Target, a ribbon-helix-helix domain-containing protein from Alphaproteobacteria: MRKFSVIIAGRHATSISLEDEFYAALCALAAERNMTLNKLVTEIDGTRTTPNLSSALRLYVLKSLLEKLKSAQA

Starting minibinder, 74 residues: MSKREKYMAKAVQGLENLLALIARPSLKGAKASRKRQKRVQKEIKNDPDLEDIKAFVALEIQFFEQMIINLLNQ

Co-folded model of the target and the binder:
Amino acid sequence: MRKFSVIIAGRHATSISLEDEFYAALCALAAERNMTLNKLVTEIDGTRTTPNLSSALRLYVLKSLLEKLKSAQA
Amino acid sequence: MSKREKYMAKAVQGLENLLALIARPSLKGAKASRKRQKRVQKEIKNDPDLEDIKAFVALEIQFFEQMIINLLNQ
Repeated sequence: MRKFSVIIAGRHATSISLEDEFYAALCALAAERNMTLNKLVTEIDGTRTTPNLSSALRLYVLKSLLEKLKSAQA
Repeated sequence: MSKREKYMAKAVQGLENLLALIARPSLKGAKASRKRQKRVQKEIKNDPDLEDIKAFVALEIQFFEQMIINLLNQ
């Protein structure tokens, strides 16, 4: 488990715990979009459909990787 | 180790396998990873407390299936 803090919407420091593999993948996805990790997490928090932010982040990672794979086929 | 911890570890292993296949695609590896995660999915299908893990594993299986499709279409 990796703990990290983000400042959501420029207001709250929120502590998030993710497995190292999910954290690394999330950082890579942020870099691909030229975003800081804070900005990406803030975006996911604002659009999430799950009650748990860590779960939303994990789902975002997996959905993003799947979409990239589908696009590579095209 | 609780049932939740056990199956979260299996979902993380699925992500590790997924990331390894992104780096070095392999039809044999994708089929093996799909089979492993389908077994995990079956083992937890009747567990109402593991819905987030079920969602992770379902997306992992979709990823491996898409990779198999992509590799067969090369």

The site was a mostly helical, hydrophobic strip formed by target Phe22, Leu59, Val61, Leu62, Leu65, Leu66 and Leu69, bordered by charged Glu19, Glu21, Arg58, Lys63 and Lys70. The binder met it with helices 1 and 3. All structures and binding outcomes were computed predictions, not measurements. Each design was compared with its parent, the best sequence up to that point.

Note on Met8Asn/Asp52Thr: predicted binding fell sharply. In the parent, binder Met8 had only grazed target Glu19, and binder Asp52 target Ser55. The design had no reliable pose, and such light contacts did not explain the loss.

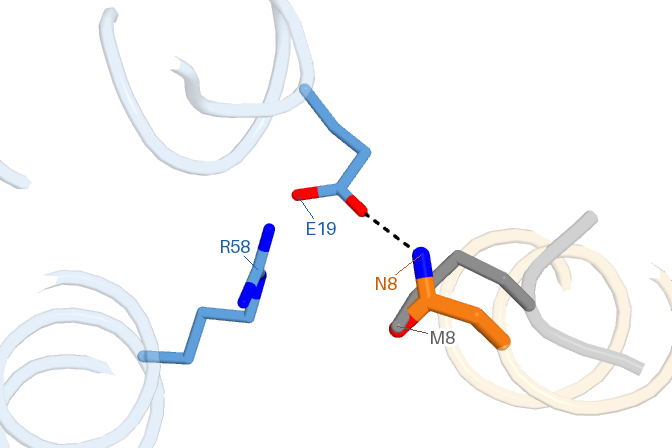
Met8Asn near target Glu19 and Arg58, with the old side chain gray, the new one orange and target residues blue. In every panel, a dashed line is a polar contact in that particular model; the discussion ignores those that don't recur across predictions.

Phe56Ala left a much weaker predicted binder. The ring, on helix 3, had rested against target Arg58, Leu59 and Leu62. No dependable complex was modelled with alanine, whose methyl group was probably too small to cover this patch.

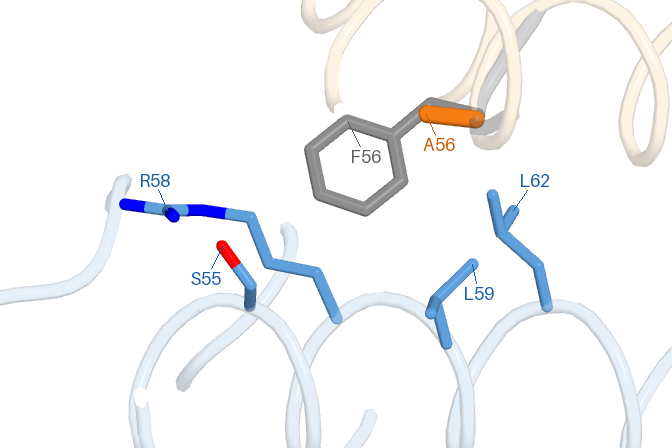
Phe56Ala overlaid on the parent's pose, beside target Arg58, Leu59 and Leu62.

Leu18Lys/Leu59Lys yielded a binder expected to grip far less firmly than the parent. Binder Leu18 had met target Leu65, and binder Leu59 target Leu62 and Lys63. The new pose was uncertain. Burying charge among leucines was a plausible cost, though neither substitution was tested alone.

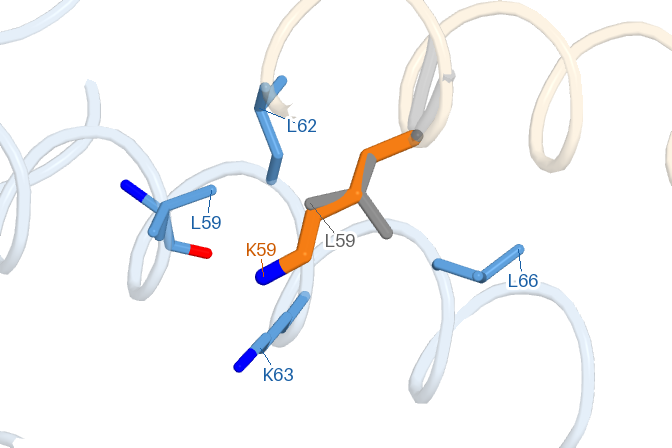
Binder Leu59Lys overlaid on the parent's pose, beside target Leu59, Leu62, Lys63 and Leu66.

Note on Phe56Glu/Gln62Tyr: computed binding dropped steeply. A carboxylate replaced the ring lying on target Arg58, Leu59 and Leu62, while binder Gln62 had only skimmed target Leu66. Lost hydrophobic cover was a possible cause, but there was no trustworthy pose to inspect.

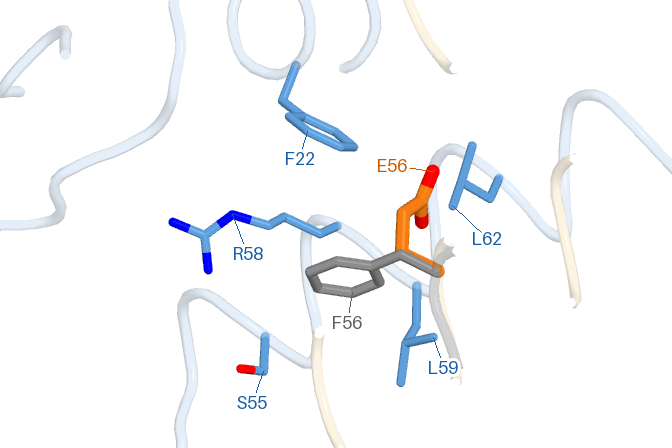
Phe56Glu overlaid on the parent's pose, near target Phe22, Arg58, Leu59 and Leu62.

Leu15Phe/Phe63Ile made a far stronger predicted binder, which became the parent. On helix 1, Phe15 kept leucine's contacts with target Glu21 and Phe22 and also reached Val61 and Leu62. On helix 3, Ile63 retained target Leu65, Leu66 and Leu69 and added Leu62. Binder Ala55 and Leu59 also settled against target Leu59, suggesting that the redistributed bulk seated both helices better.

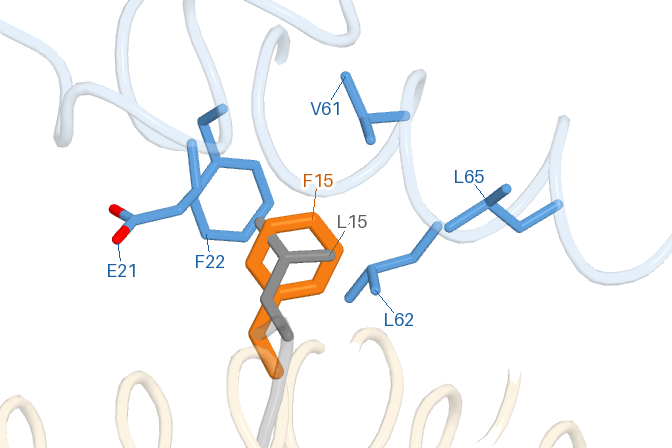
Leu15Phe among target Glu21, Phe22, Val61 and Leu62.

Glu16Tyr/Leu18Ile gave a firmer modelled grip and was carried forward. Binder Glu16 had sat close to the like charge of target Glu21, whereas tyrosine lay against that residue. Binder Ile18 only brushed target Leu62 and Leu65, loosening leucine's contact with the latter. Relief of repulsion could explain the gain, but the two effects were not separated.

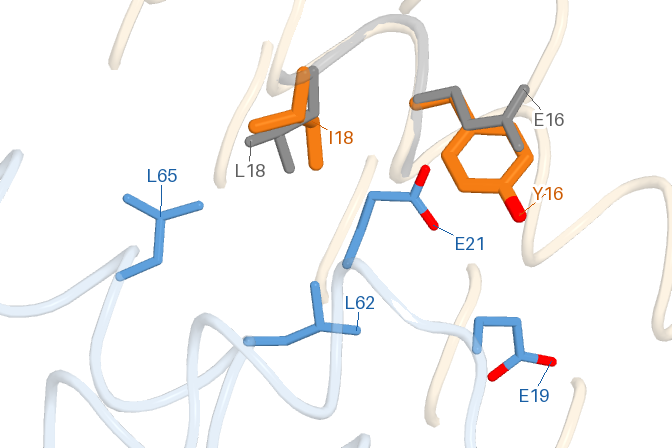
Glu16Tyr/Leu18Ile with target Glu19, Glu21, Leu62 and Leu65.

Note on Phe15Asp: predicted binding went far down. Aspartate kept target Phe22 but lost Glu21, Val61 and Leu62. Contacts shifted elsewhere too, and binder Asp52 lost a hydrogen bond to target Ser55. A short acid seemed ill suited to a nonpolar pocket next to a glutamate.

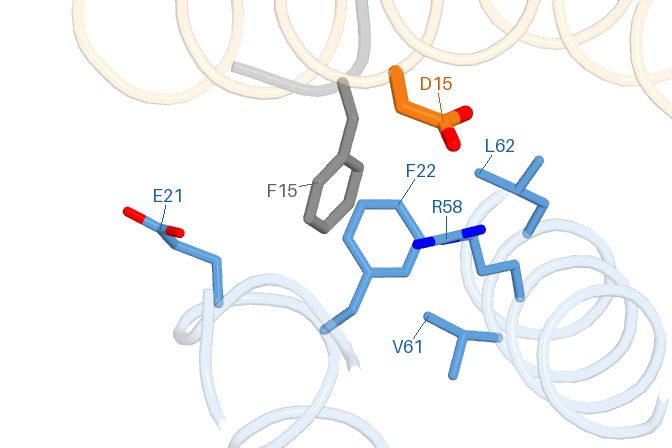
Phe15Asp with target Glu21, Phe22, Val61 and Leu62.

Val12Tyr/Phe56Lys left the binder much weaker in the prediction. Binder Tyr12 kept valine's contact with target Glu19, added Phe22 and hydrogen-bonded to Glu21, but binder Tyr16 came away from that glutamate. Binder Lys56 lay along target Arg58, Leu59 and Leu62, without the ring's contact with Phe22. Positive charge beside arginine, crowding on helix 1, or both may have outweighed the additions.

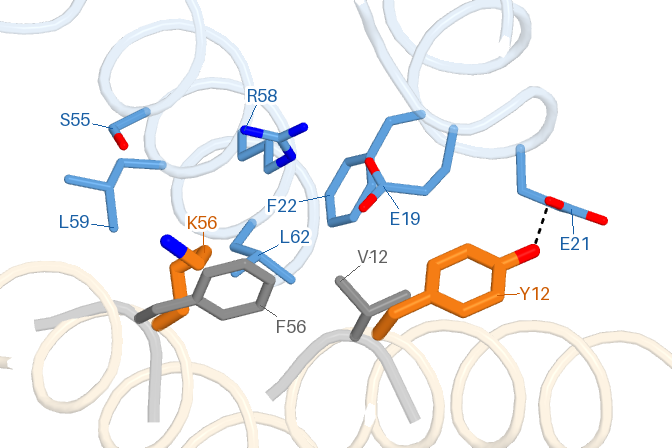
Val12Tyr/Phe56Lys with target Glu19, Glu21, Phe22, Arg58 and Leu62.

Glu60Lys yielded a binder expected to hold far less firmly. Binder Glu60, on helix 3, had leaned on target Leu62, which lysine scarcely reached. That small change did not account for the size of the loss.

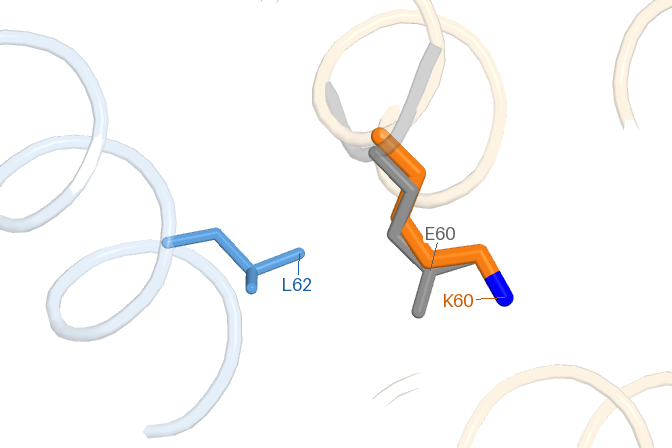
Glu60Lys beside target Leu62.

Note on Ile22Gln: computed binding stayed about level, and the parent was kept. Binder Ile22 had rested on target Leu65, while glutamine made only glancing contact. This part of helix 1 apparently contributed little.

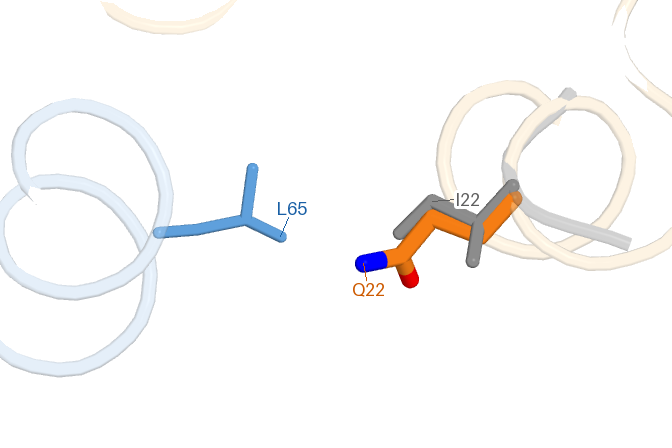
Ile22Gln beside target Leu65.

Phe15Leu/Ile63Trp left a far weaker predicted binder. It removed the ring that reached target Val61 and Leu62, and put a very large side chain where isoleucine had fitted among target Leu62, Leu65, Leu66 and Leu69. Underfilling one spot and overfilling the other was plausible, although no credible pose emerged.

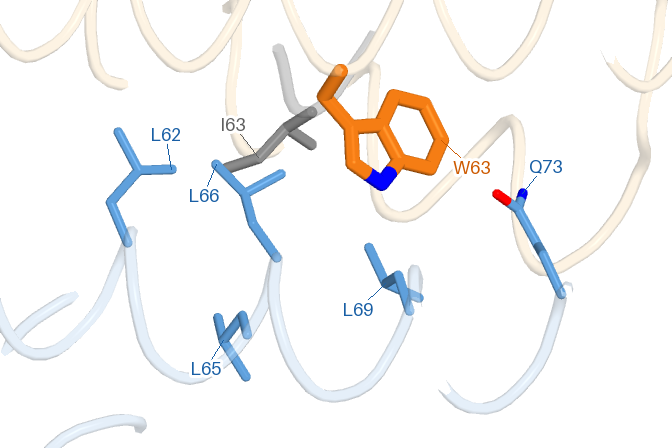
Ile63Trp with target Leu62, Leu65, Leu66 and Leu69.

Phe15Leu alone gave a much looser modelled grip. Leucine still touched target Glu21 and Phe22 but fell short of Val61 and Leu62. This isolated the value of binder Phe15 and suggested that the position needed reach as well as hydrophobicity.

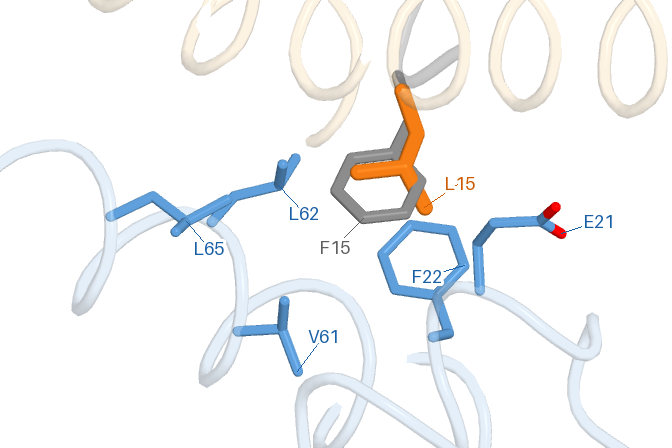
Phe15Leu with target Glu21, Phe22, Val61 and Leu62.

Note on Phe15Leu/Ile63Leu: predicted binding fell heavily. Binder Leu63 met the same target leucines as isoleucine, and binder Gln66 gained target Leu66, but position 15 again lost target Val61 and Leu62. The change on helix 3 did not make up for the missing ring.

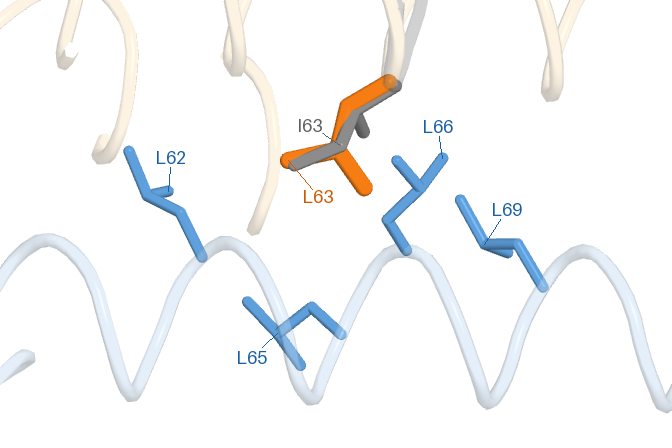
Ile63Leu among target Leu62, Leu65, Leu66 and Leu69.

Phe56Glu/Gln66Glu left the binder weaker by computation. Binder Glu56 formed a salt bridge with target Arg58 and lay against Leu59 and Leu62, giving up Phe22. Binder Glu66 stayed on target Leu69 and Lys70 but lost glutamine's hydrogen bond to Gln73. Binder Asn70 bonded there instead, leaving the backbone of target Leu69. The salt bridge apparently did not repay the combined costs.

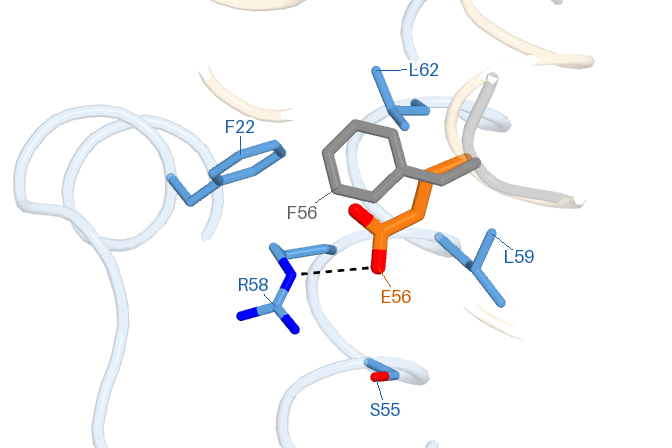
Phe56Glu with target Phe22, Arg58, Leu59 and Leu62.

Phe56Ile yielded a binder predicted to grip more firmly, and it became the parent. Isoleucine kept target Arg58 and Leu62 and traded Phe22 for Leu59. An aromatic ring was thus unnecessary here, and a branched hydrophobe probably fitted the leucine surface better.

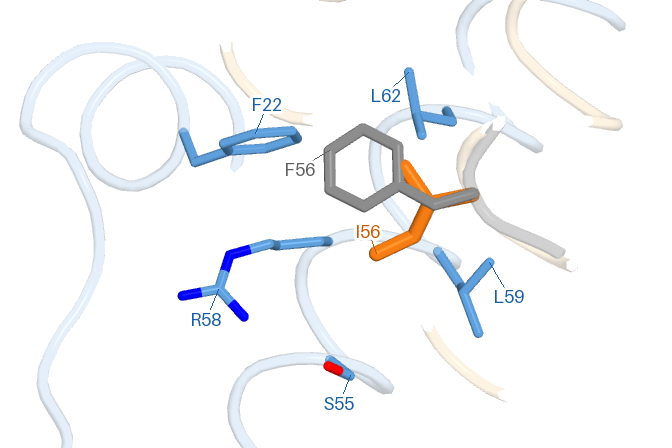
Phe56Ile with target Phe22, Arg58, Leu59 and Leu62.

Note on Met8Gln/Phe15Asn: modelled binding dropped a long way. Binder Met8 had lain against target Arg58, whereas glutamine only grazed it and Glu19. Binder Asn15 kept just target Phe22, and binder Glu60 lost target Leu62. The resemblance to Phe15Asp suggested that lost packing hurt even without a charge, though Met8Gln may have contributed.

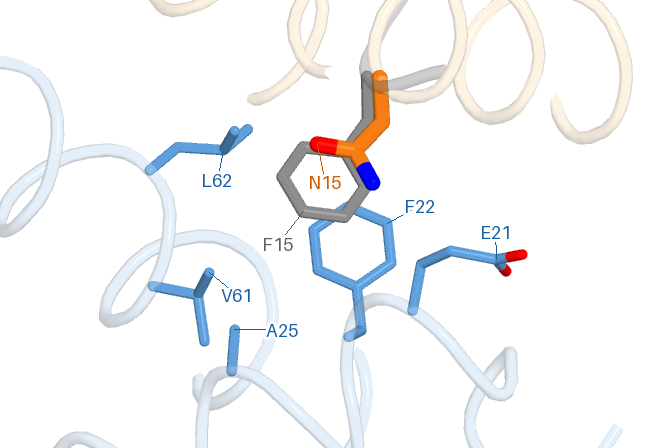
Phe15Asn with target Glu21, Phe22, Val61 and Leu62.

The best design carried Leu15Phe/Glu16Tyr/Leu18Ile/Phe56Ile/Phe63Ile. Its interface was modelled with confidence, and it was predicted to bind far better than the start.

Final sequence: MSKREKYMAKAVQGFYNILALIARPSLKGAKASRKRQKRVQKEIKNDPDLEDIKAIVALEIQIFEQMIINLLNQ

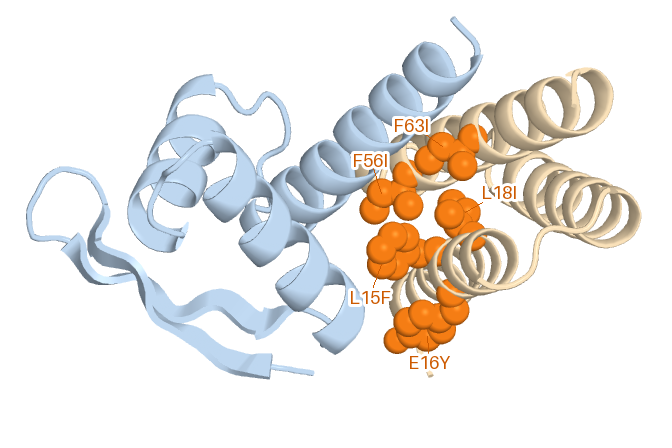
The final complex, with the target pale blue, the binder pale orange and side chains that differ from the start as orange spheres.

The predictions favored a binder that covered the target's leucine-rich strip with hydrophobic side chains of matched size. Binder position 15 did best with phenylalanine, spanning target Phe22, Val61 and Leu62. Position 56 favored a substantial hydrophobe, isoleucine over phenylalanine, against target Arg58, Leu59 and Leu62. Binder Leu59 and Ile63 completed the core, and neutral Tyr16 hydrogen-bonded to target Glu21, though support for these came only from paired substitutions. At the edges, binder Asp52, Asn70 and Asn73 hydrogen-bonded to target Ser55, the Leu69 backbone and Gln73 respectively, while binder position 22 tolerated glutamine. The predictions disfavored smaller or polar residues at binder position 15, alanine at 56 and lysine at 60, along with every pair tried that put a charge at 18, 56 or 59.